The target is a bacterial acyl dehydratase.

Target sequence: MSTRPAPVVRTITQAQIDAYAEASGDHNPIHVDPAFAAATPFAGTIAHGMLVLALIGEMMFRAFGERWLASGKLKVRFKAPTRPGDTVTASAELLKRDGGVTEYAVQCANAASEVVIDGRATVTDA

Starting binder: DALYEAEVDFRNAVVLRFEGSDPVVFLPPATIRDRDGNTYTKLAVQIVNGDDLTARLEGTTYTARLDDQEVSADLSSLDVFRQ

Every structure and outcome described here comes from computation, and none from measurement.

Problem: The binder's Y4 rests against target F78 and shares a backbone hydrogen bond with it. What does Y4→W do?

Solution: Predicted affinity stays about the same, and the starting binder remains the parent sequence. Tryptophan keeps the hold on F78, and its larger ring also reaches target G49 and M50. There seems to be room here, but little reward for filling it.

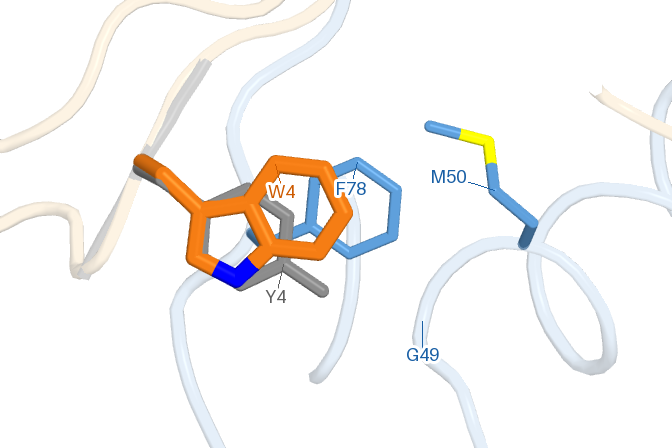
Y4→W beside target G49, M50 and F78, with the old side chain in gray, the new one in orange and target residues in blue. Only one of the repeated predictions is pictured each time, with dashes for its possible hydrogen bonds; a bond that most other predictions lack is treated as absent in the text.

Problem: Binder A2 touches target R77, while binder F10 sits among target W68, L69, G72 and L74. How does A2→R + F10→L fare?

Solution: The predicted effect is neutral, so neither edit is kept. R2 makes no lasting contact. L10 retains the backbone hydrogen bond to target G72 but lets go of L74, which binder V8 now touches. A smaller hydrophobic side chain may suffice when a neighbor covers the gap.

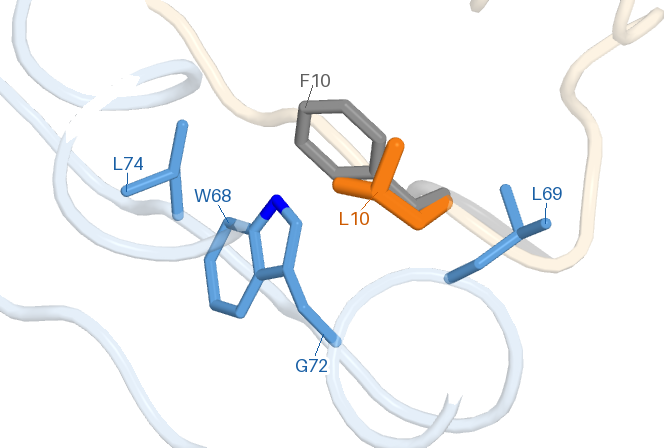
F10→L with target W68, L69, G72 and L74.

Problem: V8, in the binder's first strand, pairs its backbone with target L74, and binder A55 leans on target A23. What follows from V8→D + A55→G?

Solution: Predicted affinity decreases, and the variant is dropped. D8 keeps the backbone bond, but G55 only grazes the target, and binder L57 loses target E22, S24 and G25. A charge beside hydrophobic L74 could be costly, as could a flexible glycine within a strand.

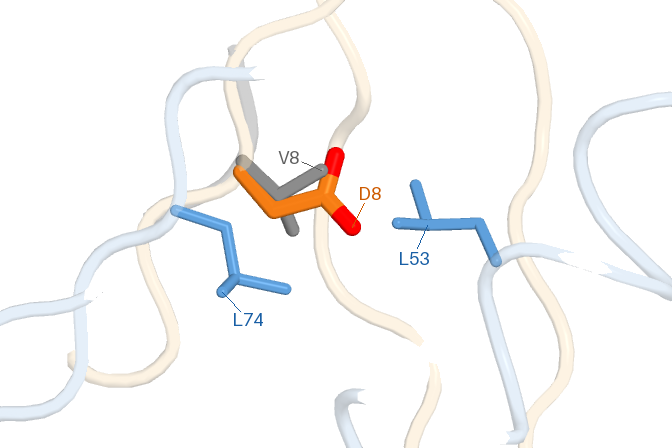
V8→D near target L53 and L74.

Problem: Binder D9 lies against target K73, and binder L43 brushes target Y20, S24 and M50. What happens with D9→A + L43→Q?

Solution: The predicted effect is negative, so the parent sequence stands. Both new residues make only faint contact, and binder F26 leaves target F61 and L69, which binder P23 and V25 touch instead. Removing an acid beside a lysine may matter, or the polar glutamine may shift how the binder sits.

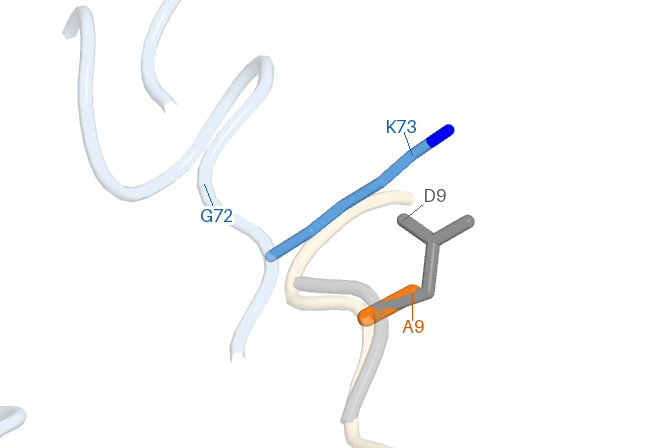
D9→A next to target G72 and K73.

Problem: R33, in the binder's fourth strand, has no stable contact with the target. Does R33→P make a difference?

Solution: Predicted affinity decreases, and the edit is discarded. P33 also stays off the target, while binder E5 and A30 gain contact with target R77 and M50, respectively. These contacts do not explain the loss. Proline lacks a backbone NH for hydrogen bonding, so it may disturb the binder's own sheet.

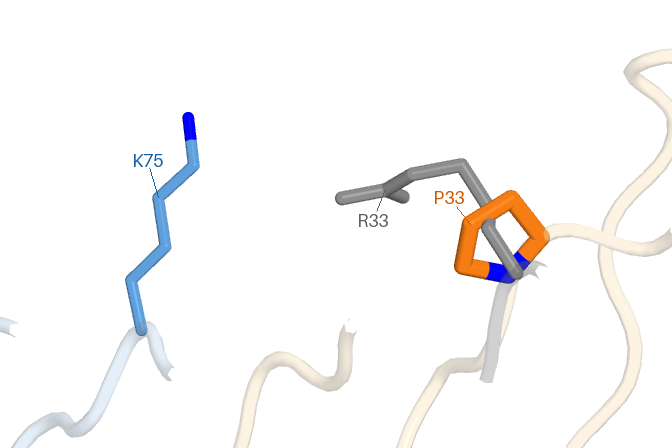
R33→P with target K75.

Problem: Binder E5, in the first strand, lightly touches target V76 and R77. What comes of reversing its charge with E5→K?

Solution: Predicted affinity hardly moves, and E5 stays. The lysine lies along target R77, while the salt bridge between binder E7 and target K75 disappears. The gain and the loss may cancel, or neither may count for much.

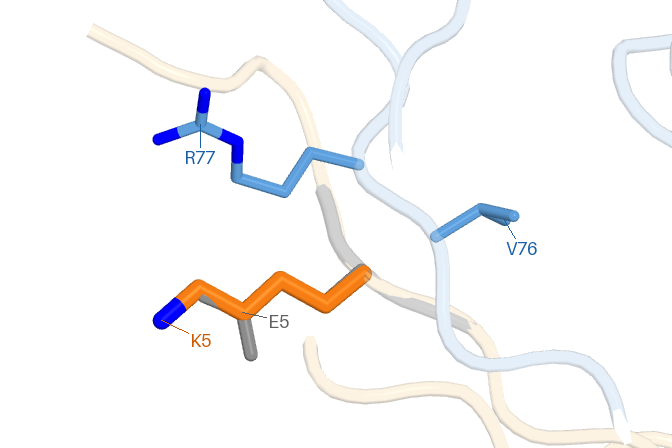
E5→K alongside target V76 and R77.

Problem: P23 sits in a binder loop and makes no persistent target contact. What is the effect of P23→A?

Solution: The predicted effect is positive, and this variant becomes the parent sequence. The alanine does not engage the target either, so its contacts offer no explanation. Releasing proline's constraint on the backbone may help the adjoining strand, which carries binder V24 and F26, settle against the target.

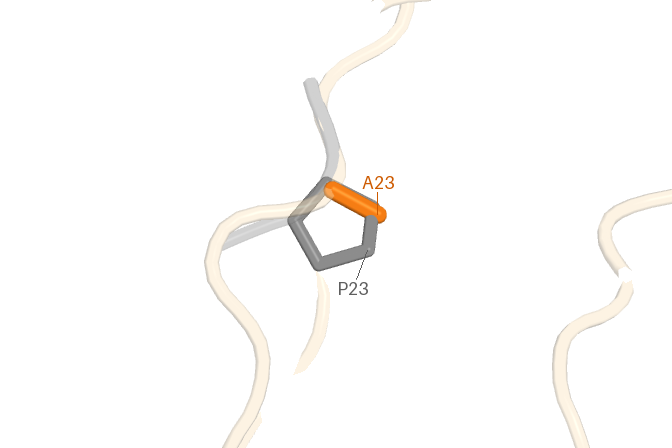
P23→A, with no target residue near enough to draw.

Problem: Binder Y4 lies against target F78, and binder A55 against target A23, each with a backbone hydrogen bond. How does Y4→F + A55→E compare?

Solution: Predicted affinity decreases sharply, and both edits are rejected. F4 preserves the tyrosine's contacts, but E55 comes away from the target, and binder V45 and L57 lose part of their grip on target residues 22 to 24. A long, charged side chain may fit poorly at such a close approach, though this variant does not isolate it.

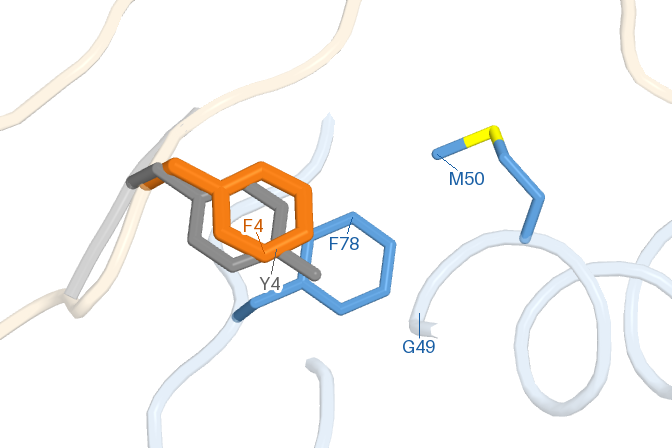
Y4→F beside target G49, M50 and F78.

Problem: In the parent sequence, Y4 meets target F78, and F10 meets target W68, G72 and L74. What if Y4→R + F10→L removes both rings?

Solution: The predicted effect is neutral, and nothing is carried forward. R4 keeps only the backbone bond, and binder L3 loses its own bond to target F78, but binder A6 and R35 now reach that residue. L10 trades target L74 for L69. Neither ring appears essential, perhaps because other residues compensate.

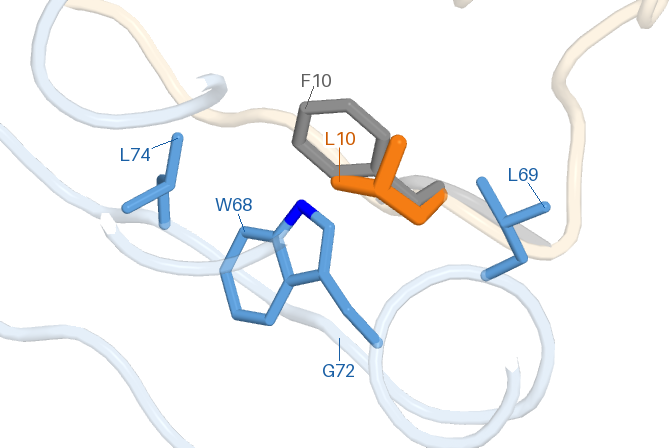
F10→L among target W68, L69, G72 and L74.

Problem: Binder A2 and Y4 touch target R77 and F78, respectively. Where does A2→V + Y4→F lead?

Solution: Predicted affinity is essentially unchanged, as is the parent sequence. Both new residues keep the old contacts, although binder V24 slips off target F61. The tyrosine hydroxyl looks dispensable, which makes A55→E the likelier cause of the earlier steep drop.

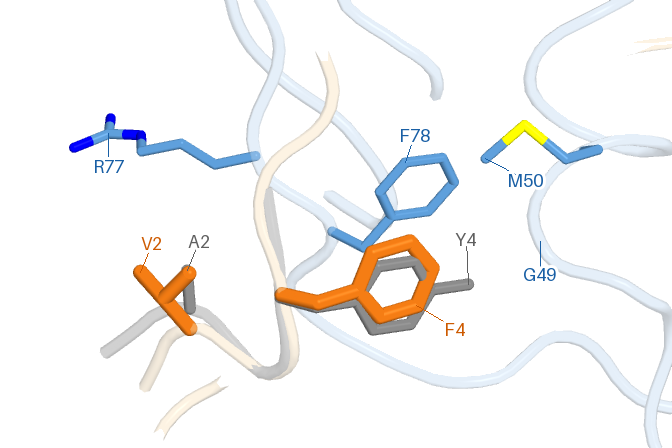
A2→V + Y4→F with target G49, M50, R77 and F78.

Problem: V45, in a binder loop, nestles against target Y20, A23 and S24, and its backbone hydrogen-bonds to Y20. What does V45→F bring?

Solution: The predicted effect is strongly negative, so valine stays. F45 keeps the hydrogen bond and still touches Y20 and A23, but loses S24. That modest change hardly accounts for so large a drop. The ring is probably too bulky for a spot that suits a compact, branched side chain.

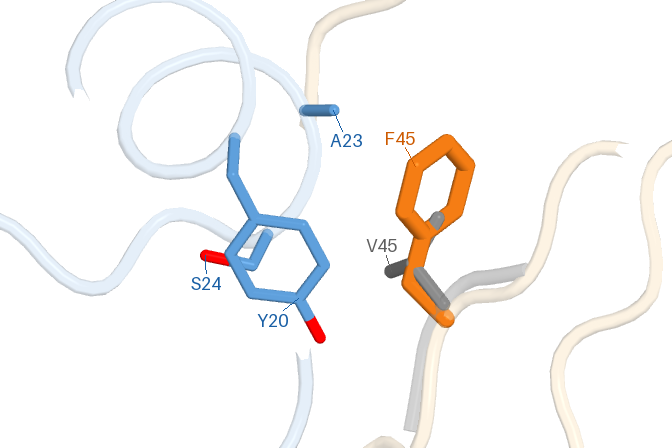
V45→F against target Y20, A23 and S24.

Problem: Binder R11 touches target A70 and S71, close to the like charge of K73, and binder A44 touches target M50. How does R11→L + A44→R turn out?

Solution: Predicted affinity decreases by a wide margin, and the pair is set aside. L11 loses hold of the target. R44 still reaches M50, but binder V24 and F26 both leave target F61. Burying a charge in the largely nonpolar area around M50 is a plausible cause, although losing R11's contacts may contribute.

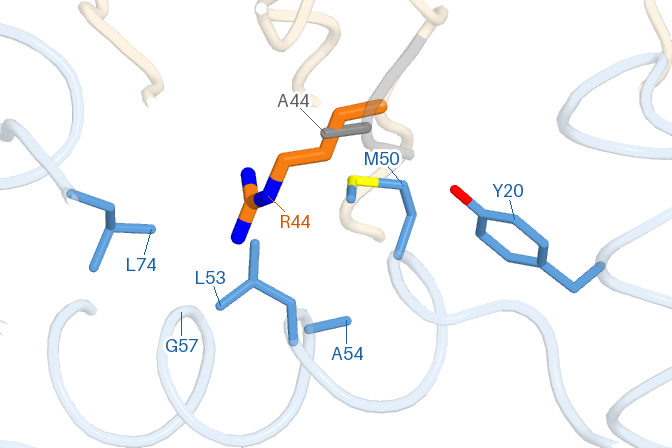
A44→R amid target Y20, M50, L53, A54, G57 and L74.

Problem: The methyl group of binder A44 lies by target M50. What happens with A44→F alone?

Solution: Predicted affinity holds level, and alanine is retained. The ring spreads over target M50, L53 and A54, while binder Q46 loses A54. Since a large hydrophobic residue fits, any trouble with arginine here would more likely stem from charge than size.

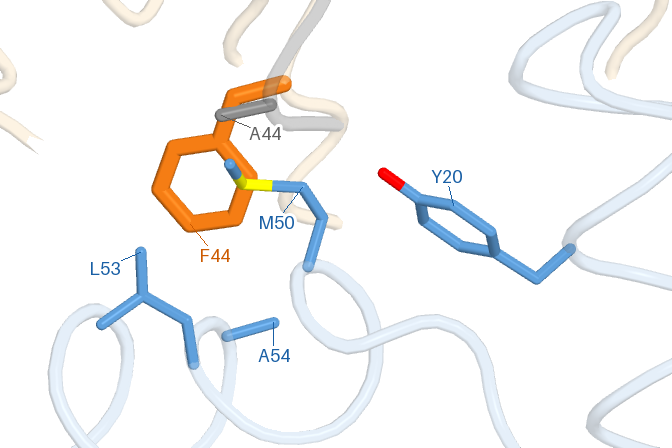
A44→F with target Y20, M50, L53 and A54.

Problem: Binder F10 contacts target W68, G72 and L74, and F26, in the binder's third strand, contacts target F61 and L69. What results from F10→I + F26→Y?

Solution: Predicted affinity increases, and both edits join P23→A in the parent sequence. I10 sits against target W68, L69 and G72, leaving L74 to binder V8. Y26 keeps the ring's contacts, touches target W68, and hydrogen-bonds to both W68 and the backbone of target G57. Satisfying polar groups within a hydrophobic patch is an appealing explanation, but the edits arrive together, so neither can take sole credit.

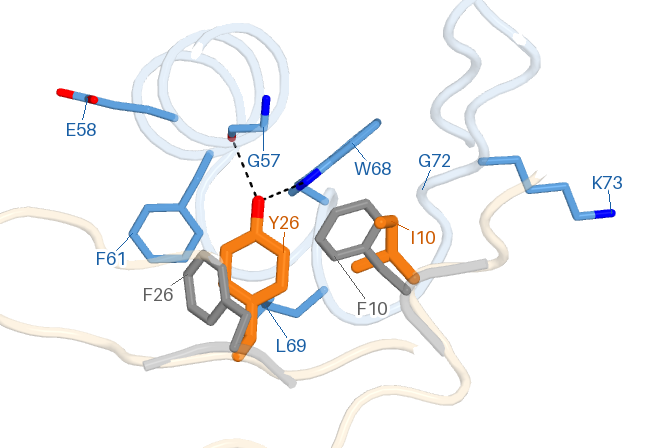
F10→I + F26→Y with target G57, E58, F61, W68, L69, G72 and K73.

Problem: The binder's terminal D1 skims target K79, and binder Q46 rests on target A54. What does D1→W + Q46→L change?

Solution: The predicted effect is negative, and neither edit is adopted. W1 reaches target F42, K79 and A80, and L46 adds target G57. Meanwhile binder A2 loses target R77, and binder L3 loses target A80 and its backbone bond to F78. Tryptophan may displace the strand's tip, but similar losses are tolerated with Y4→R + F10→L, so removing the polar glutamine could also matter.

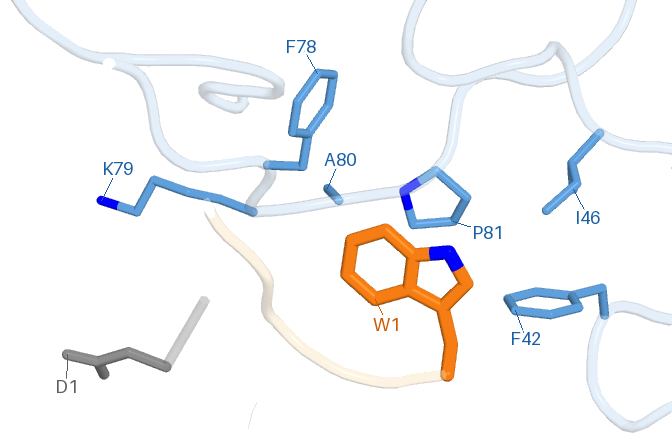
D1→W near target F42, K79 and A80, with the old binder overlaid on the new pose.

Problem: R56, in the binder's seventh strand, has only glancing contact with target E22 and A23. Does R56→Q matter?

Solution: There is no appreciable change in predicted affinity, so R56 remains. Glutamine brushes the same residues, suggesting that the arginine's charge gains little from the nearby glutamate.

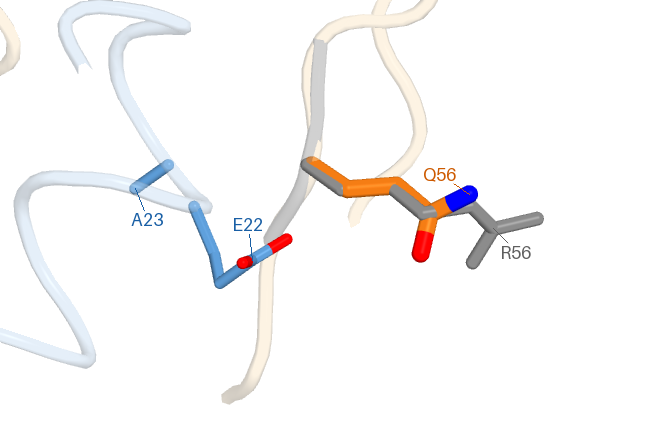
R56→Q beside target E22 and A23.

Problem: Binder L3 lies across target F78, K79 and A80, while binder R11 meets target A70 and S71. How does L3→K + R11→K do?

Solution: The predicted effect is neutral, leaving the parent sequence as it is. K3 keeps only the backbone bond to target F78, binder A6 gains contact with F78, and K11 scarcely reaches the target. The original side chains seem to contribute little, which casts more suspicion on A44→R in the earlier pair.

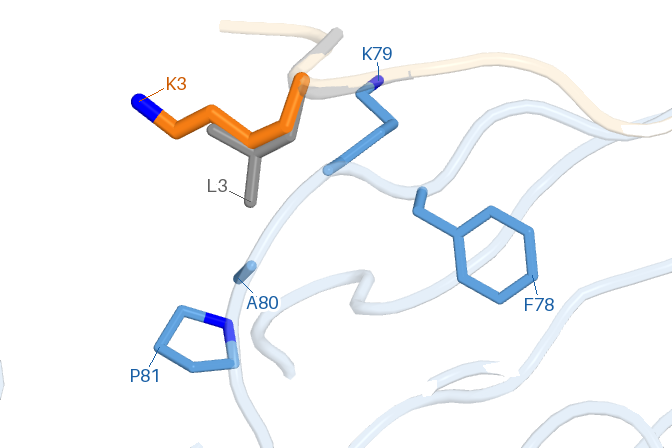
L3→K along target F78, K79, A80 and P81.

Problem: Binder Y4 presses on target F78, and V15, in the binder's second strand, on target L69. What about Y4→A + V15→I?

Solution: Predicted affinity is about the same, and the edits are not kept. A4 maintains the backbone bond, binder A6 comes into contact with F78, and I15 still touches L69. Every residue tried at position 4 keeps that bond, so the backbone probably matters more than the side chain.

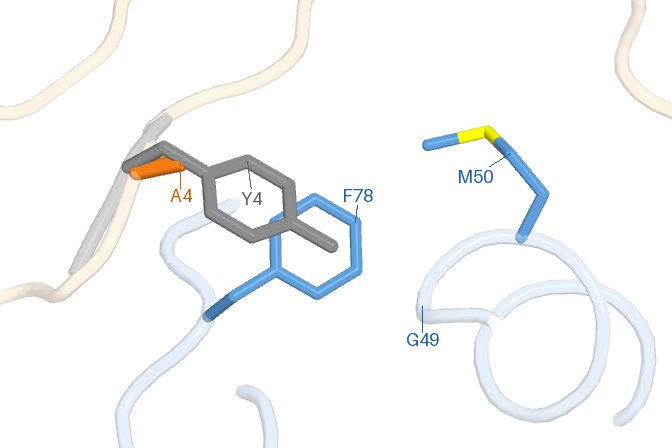
Y4→A with target G49, M50 and F78.

Problem: Binder L57 forms a backbone hydrogen bond with target E22 and lies over target S24 and G25. What does L57→P do?

Solution: The predicted effect is neutral, and leucine stays. Proline gives up the hydrogen bond but still covers S24 and G25. Binder R56 gains contact with target E22 as binder A55 eases off target A23. The bond appears expendable, so its loss alone is unlikely to explain the variants that altered A55.

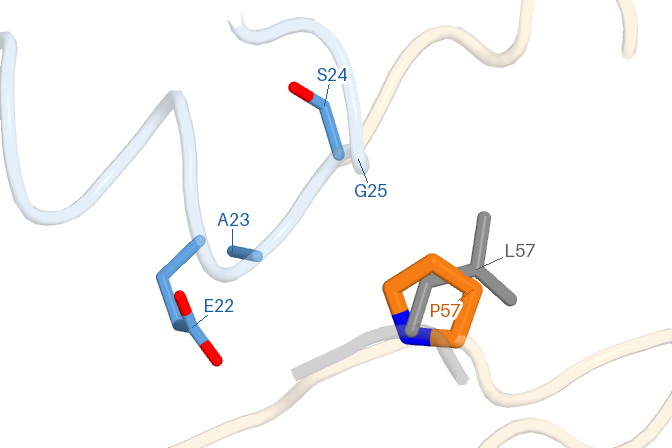
L57→P next to target E22, A23, S24 and G25.

The best design overall carries F10→I + P23→A + F26→Y, with higher predicted affinity than the start and a confidently modelled interface.

Final binder: DALYEAEVDIRNAVVLRFEGSDAVVYLPPATIRDRDGNTYTKLAVQIVNGDDLTARLEGTTYTARLDDQEVSADLSSLDVFRQ

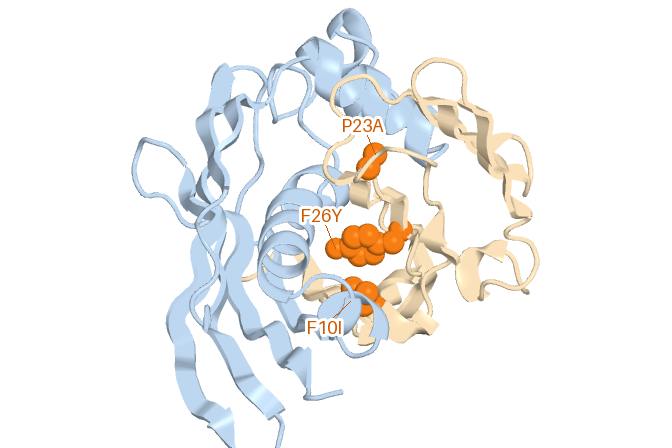
The final complex, with the target in pale blue, the binder in pale orange and the side chains that differ from the start as orange spheres.

So what does this target want? The predictions favor a binder that pairs its backbone with the target from G72 to F78, using binder positions 3, 4, 6, 8 and 10. Side chains at positions 2 to 5 are fairly forgiving, and added bulk there brings no predicted gain. Hydrophobic V8 and L43 and acidic D9 are safer kept, although each is tested only alongside another edit.

At the target patch formed by F61, W68 and L69, the favored combination is isoleucine at binder position 10 and tyrosine at 26, which supplies both hydrophobic surface and a hydroxyl for hydrogen bonding. In the nearby binder loop, alanine is preferred to proline at 23. Against target Y20 to S24, the predictions favor compact nonpolar residues, with valine at binder position 45 and probably alanine at 55. Position 44 accepts either a small or a large nonpolar side chain.

The clearest things to avoid are a bulky ring at binder position 45 and proline in the strand at 33. The paired edits also argue, less directly, against charge at 8, 44 or 55, glycine at 55, and tryptophan at 1 combined with leucine at 46.